Client: The target is copper resistance protein C from Alphaproteobacteria: MMTRFMYLALAAALGTAVATSALAHSSKETTSPPDGSTVAQSPDAIVMTFDAPMRITLIQVTGQDGTDYPVTRTDNMAPSKTFQAVPAALPDGSYTVNWRGLAEDGHAMDGSFTFSVGN

The starting nanobody, numbered sequentially along the chain, is: QVQLVETGGGLVQAGGSLRLSCVASGGTFKTIWMGWFRQAPGKERDFVAGIQLSGGSTYYQDSVKGRFTISRDNAKNTVYLQMNSLKPEDTAVYYCKAKLRDLRSSGGIDRVWGRGTLVTVSS

Consultant: All structures and binding effects here are computed, and none is measured.

Client: What happens with Trp33→Tyr in the binder's CDR1, plus Leu103→Gly and Ser106→His in CDR3?

Consultant: This variant is predicted to bind far worse, with no reliable placement on the target. Trp33 packs against the target's Thr62, Asp65 and Gly66 and hydrogen bonds to the Gln64 backbone, while Leu103 and Ser106 contribute little contact. A smaller ring may not replace tryptophan, though any of the mutations could be responsible.

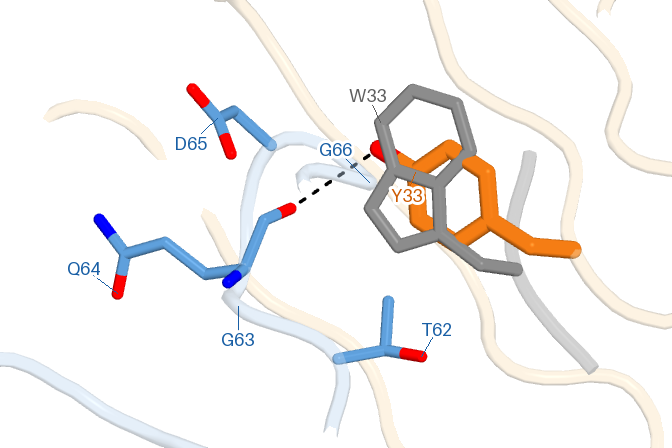
Trp33→Tyr beside target residues Thr62 to Gly66, with the old side chain gray, the new one orange and the target blue. Throughout, dashed lines are the polar contacts of just the one model drawn; the discussion ignores those that don't recur across predictions.

Client: And Ile32→Leu in CDR1, Gln52→Asn in CDR2 and Lys99→Ile in CDR3?

Consultant: The predicted effect is strongly negative, and the binding mode becomes uncertain. Ile32 rests on the target's Asn98. Gln52 hydrogen bonds to Thr96 and the backbone of Thr62 and Gly63, which a shorter amide may not reach. Lys99 hydrogen bonds to Thr62 and forms a salt bridge with Asp68, and isoleucine's side chain can do neither.

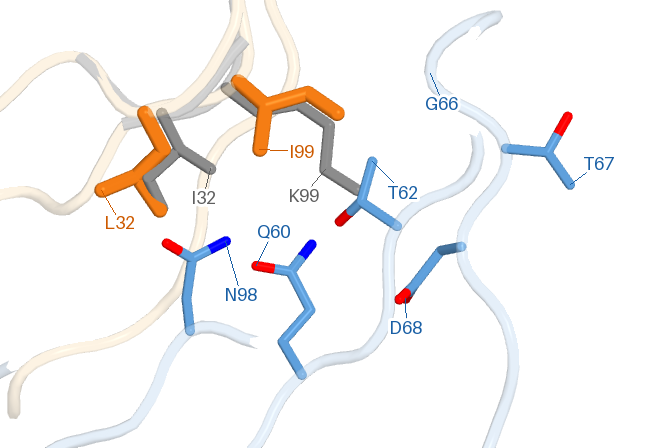
Lys99→Ile and Ile32→Leu with the target's Thr62, Asp68 and Asn98.

Client: What about Ile32→Leu with Gly50→Tyr in CDR2 and Ser106→Trp?

Consultant: That is expected to reduce affinity sharply. Gly50 only grazes the target's Gln64, as Ser106 does Arg100. Large rings might crowd these spots, but without a dependable model of the complex, that is conjecture.

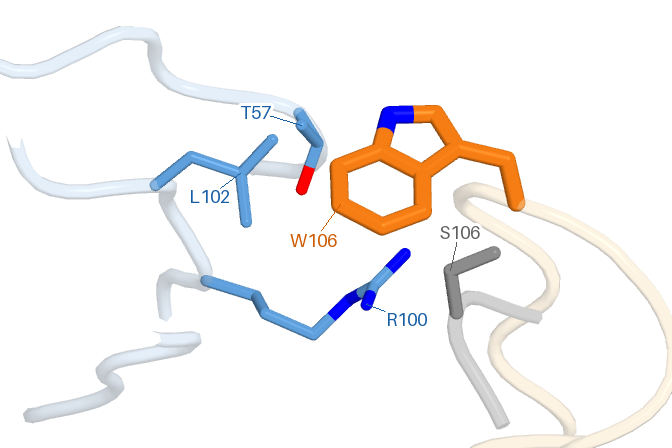
Ser106→Trp near the target's Thr57, Arg100 and Leu102.

Client: How do Gly108→Ala and Ile109→Val in CDR3 fare?

Consultant: They are predicted to destabilize the complex greatly, leaving no clear docking arrangement. Ile109 lies against the target's Leu58 and Gln60, and Gly108 brushes Leu58. Valine offers less hydrophobic surface and alanine restricts the backbone, so either could matter.

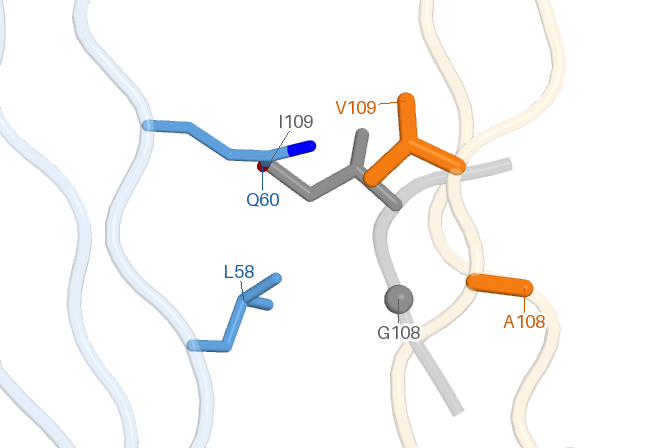
Ile109→Val and Gly108→Ala beside the target's Leu58 and Gln60.

Client: Suppose we combine Ile32→Thr, Tyr59→Phe in CDR2 and Lys99→Phe?

Consultant: Predicted binding is much weaker, with no trustworthy pose, so the starting design remains the running best. Tyr59 packs on the target's Gln64 and Asp65, and phenylalanine keeps its ring without the hydroxyl. Threonine puts a polar group where Ile32 meets Asn98. Losing Lys99's charge near Asp68 is again a plausible cause, though not an isolated one.

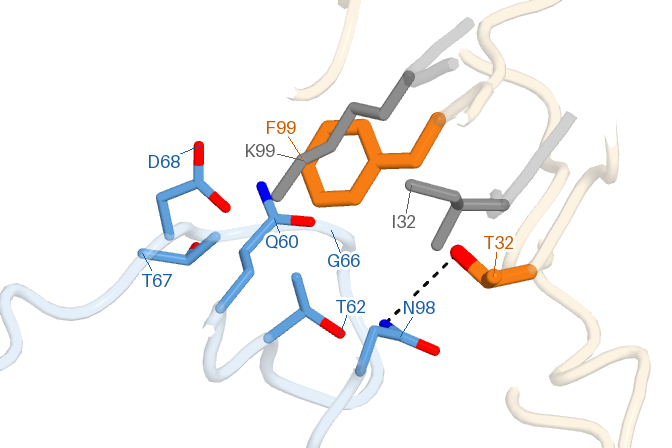
Lys99→Phe and Ile32→Thr with the target's Thr62, Asp68 and Asn98.

Client: What do Ser106→Leu and Gly108→Arg do?

Consultant: This pair is predicted to bind more tightly and becomes the running best. Where serine hardly met the target, Leu106 packs against Thr57, Arg100 and Leu102, and its backbone hydrogen bonds to Thr57. Arg108, like the glycine, only skims Leu58. The new packing is the visible change, but that does not establish which mutation helps.

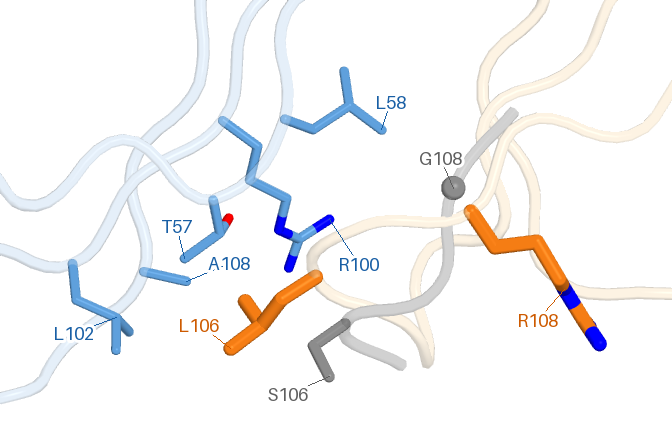
Ser106→Leu and Gly108→Arg near the target's Thr57, Leu58, Arg100 and Leu102.

Client: On that background, what about Thr31→Pro and Ile32→Leu in CDR1, with Ser54→Ala in CDR2?

Consultant: They are expected to enhance affinity, and all are carried into the new running best. The contacts do not explain why. Position 31 has no lasting contact before or after, Leu32 still rests on the target's Asn98, and Ala54 gives up a hydrogen bond to Ser112. Proline may stiffen the loop. Since Leu32 is tolerated here, its earlier companions look likelier to have caused those predicted losses.

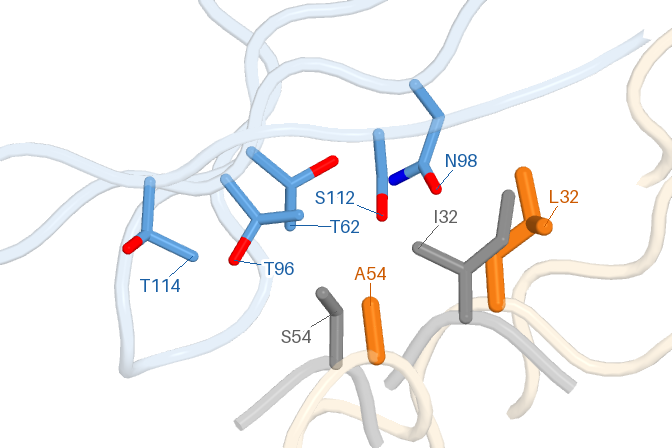
Ser54→Ala and Ile32→Leu facing the target's Thr96, Asn98 and Ser112.

Client: What does Tyr59→Val do alone?

Consultant: It is predicted to bind far more weakly, and no convincing pose emerges. This time the loss belongs to one position. A short, branched side chain probably cannot cover the target's Gln64 and Asp65 as tyrosine does.

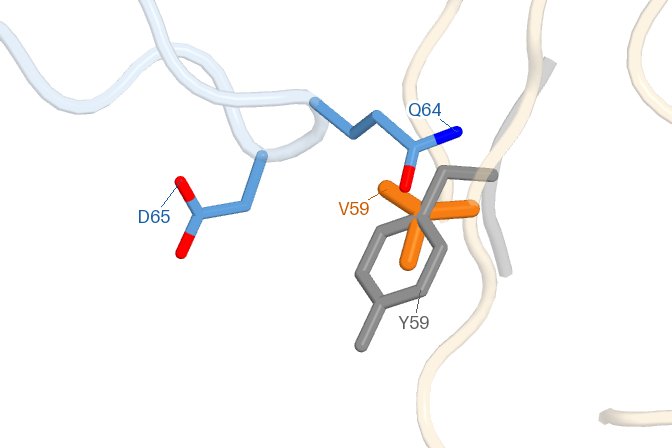
Tyr59→Val beside the target's Gln64 and Asp65.

Client: How about Gln52→Asn, Ala54→Pro and Leu106→Gln?

Consultant: The predicted effect is heavily negative, with the binder's position unresolved. Asn52 again puts the hydrogen bonds to the target's Thr62, Gly63 and Thr96 at risk. Proline could distort CDR2 where Ala54 lightly touches Thr96, Asn98 and Ser112, and glutamine makes the side chain near Leu102 polar. Their effects cannot be separated.

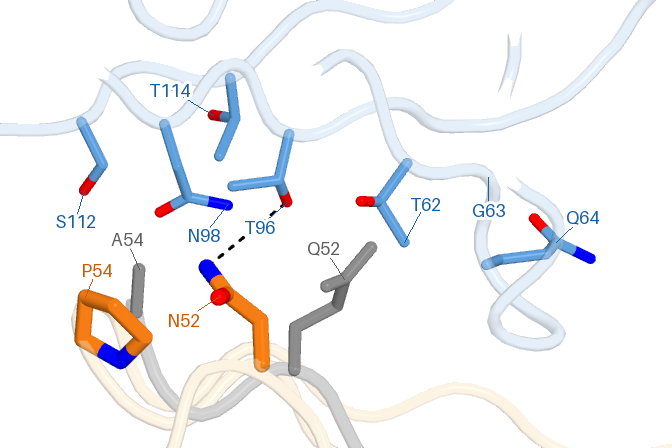
Gln52→Asn and Ala54→Pro with the target's Thr62, Gly63, Thr96 and Ser112.

Client: And Ser105→Lys with Leu106→Gly, both in CDR3?

Consultant: Together they are predicted to destabilize the complex considerably. Gly106 loses leucine's packing and the backbone bond to the target's Thr57, and Lys105 loses serine's faint contact with Arg100. The binder's Arg101 leaves Leu58 and Arg100 and hydrogen bonds to the target's Trp99 backbone, while the binder's Lys99 gains a bond to Gln60. A floppier loop, or added positive charge near Arg100, may be the cost.

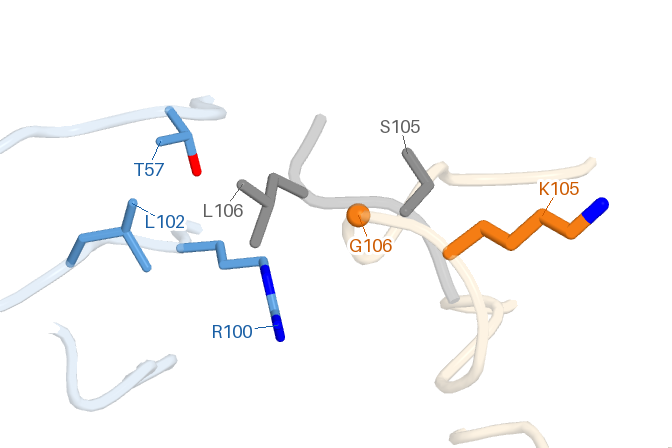
Leu106→Gly and Ser105→Lys near the target's Thr57, Arg100 and Leu102.

Client: What if we just revert Leu106→Ser?

Consultant: Predicted binding is essentially unchanged, and the running best keeps leucine. Ser106 gives up the packing and the Thr57 bond, but its backbone bonds to the target's Arg100. The binder's Arg101 again shifts from Leu58 and Arg100 to the Trp99 backbone. The loop seems to have comparable alternative fits, so leucine's packing alone probably explains neither the earlier gain nor the loss with glycine.

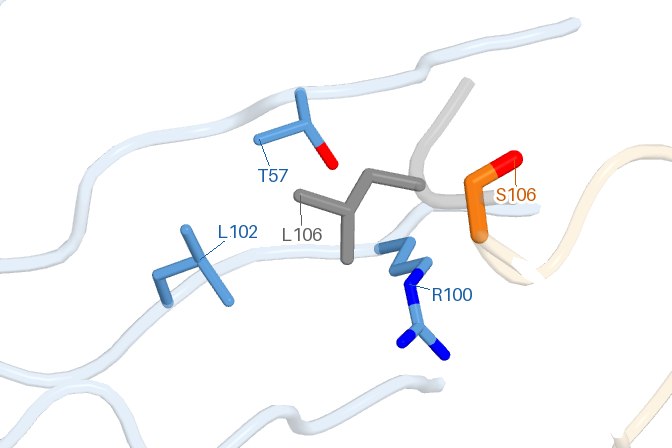
Leu106→Ser near the target's Thr57, Arg100 and Leu102.

Client: What comes of Ser105→Arg and Arg111→Leu in CDR3?

Consultant: Affinity is expected to fall steeply, and no well-defined complex is found. Arg111 hydrogen bonds to the target's Gln60 and forms a salt bridge with Asp68, both beyond a leucine side chain. Arg105 could also be repelled by the target's Arg100.

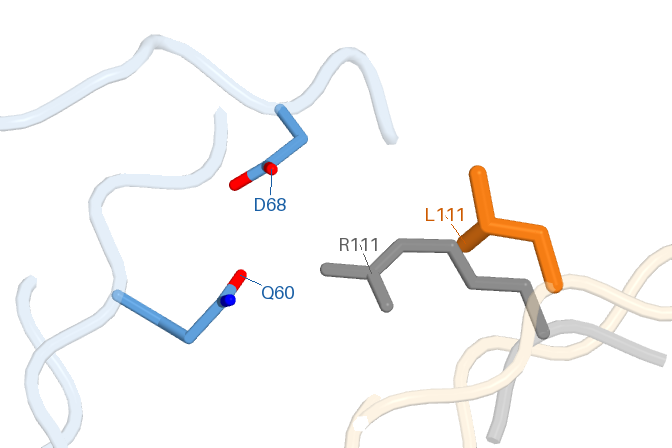
Arg111→Leu with the target's Gln60 and Asp68.

Client: And Tyr59→His with Arg101→Asn and Arg111→Lys in CDR3?

Consultant: This variant is predicted to bind worse. His59 packs on and hydrogen bonds to the target's Gln64 but loses Asp65. Lys111 keeps the Asp68 salt bridge but drops the Gln60 bond. Asn101 still touches Arg100, without arginine's Leu58 and Asp110 contacts. Coverage thins at each site, so no single mutation can be blamed.

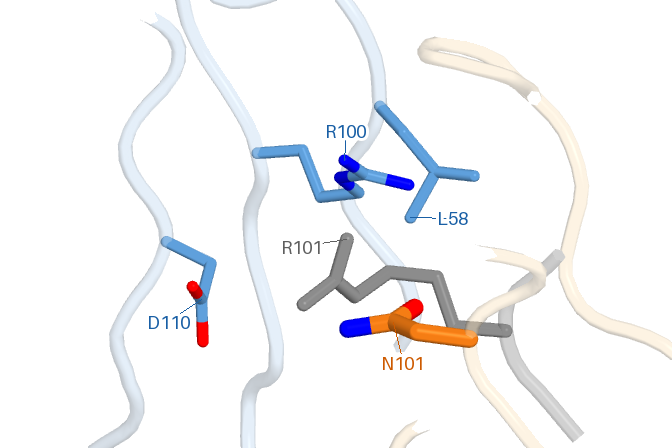
Arg101→Asn among the target's Leu58, Arg100 and Asp110.

Client: What about Arg101→Leu by itself?

Consultant: It is predicted to stabilize the complex greatly and becomes the running best. Arg101 forms a salt bridge with the target's Asp110, but also sits close to the like-charged Arg100. Leucine sacrifices that bridge and the Leu58 contact while still packing on Arg100 and Asp110, and the binder's Leu103 gains a backbone hydrogen bond to Arg100. Relief of repulsion with retained packing is the likely reason. Asparagine also removed the charge, but it is polar and came with other mutations.

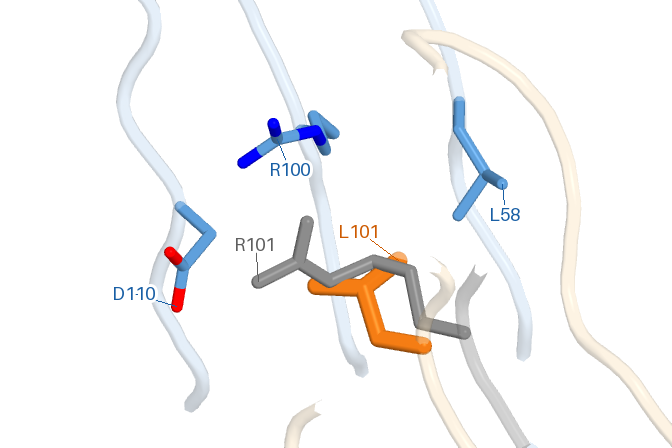
Arg101→Leu among the target's Leu58, Arg100 and Asp110.

Client: And Gly107→Lys in CDR3?

Consultant: The predicted effect is neutral, so glycine stays. Gly107 lightly touches the target's Thr57 and Leu58, whereas lysine packs on Thr57 and Met77. The extra contact may be offset by the cost of ordering a long, flexible side chain.

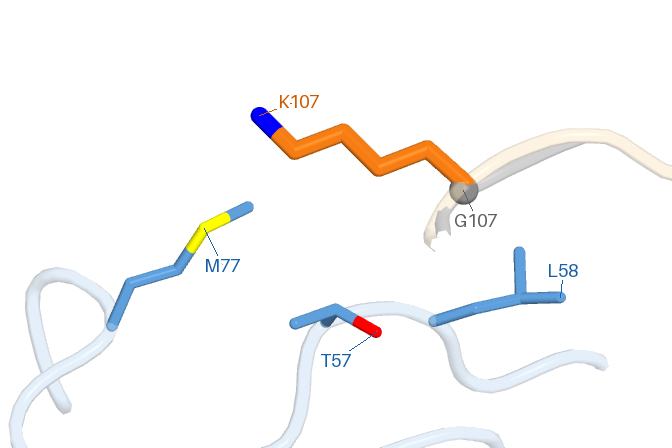
Gly107→Lys near the target's Thr57, Leu58 and Met77.

Client: Which design is best overall?

Consultant: The one carrying Thr31→Pro, Ile32→Leu, Ser54→Ala, Arg101→Leu, Ser106→Leu and Gly108→Arg. It is predicted to bind far better than the start, with a confidently modelled interface.

Its sequence is: QVQLVETGGGLVQAGGSLRLSCVASGGTFKPLWMGWFRQAPGKERDFVAGIQLAGGSTYYQDSVKGRFTISRDNAKNTVYLQMNSLKPEDTAVYYCKAKLLDLRSLGRIDRVWGRGTLVTVSS

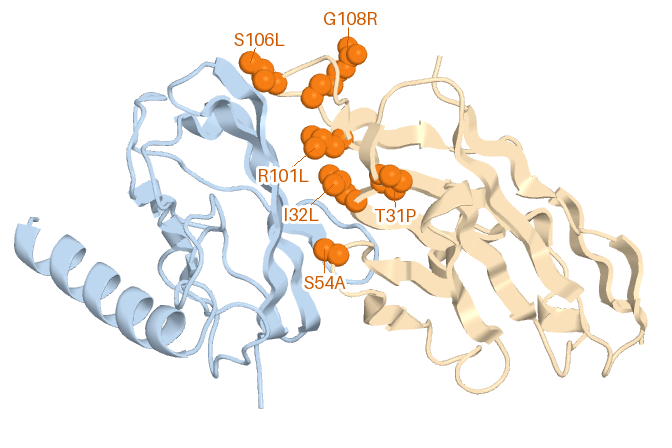
The final complex, with the target pale blue, the binder pale orange and the mutated side chains as orange spheres.

Client: So what does this target want from a binder?

Consultant: Around its Thr62 to Gly66 stretch, the predictions favor aromatic packing from the binder's Trp33, Phe47 and Tyr59, with Gln52 reaching the target's backbone and Thr96. Asp68 suits positive partners, Lys99 and Arg111, and Asp110 pairs with the binder's Lys30 in the final model. Along the target's strands, aliphatic side chains fit: Leu32 on Asn98, Ile109 on Leu58 and Gln60, and Leu101 on Arg100 and Asp110. Position 106 accepts leucine or serine.

The predictions argue against shrinking Tyr59 to valine and against positive charge at 101, beside the target's Arg100. They also caution against replacing Trp33, Gln52, Lys99, Ile109 or Arg111, although that evidence comes only from combined mutations.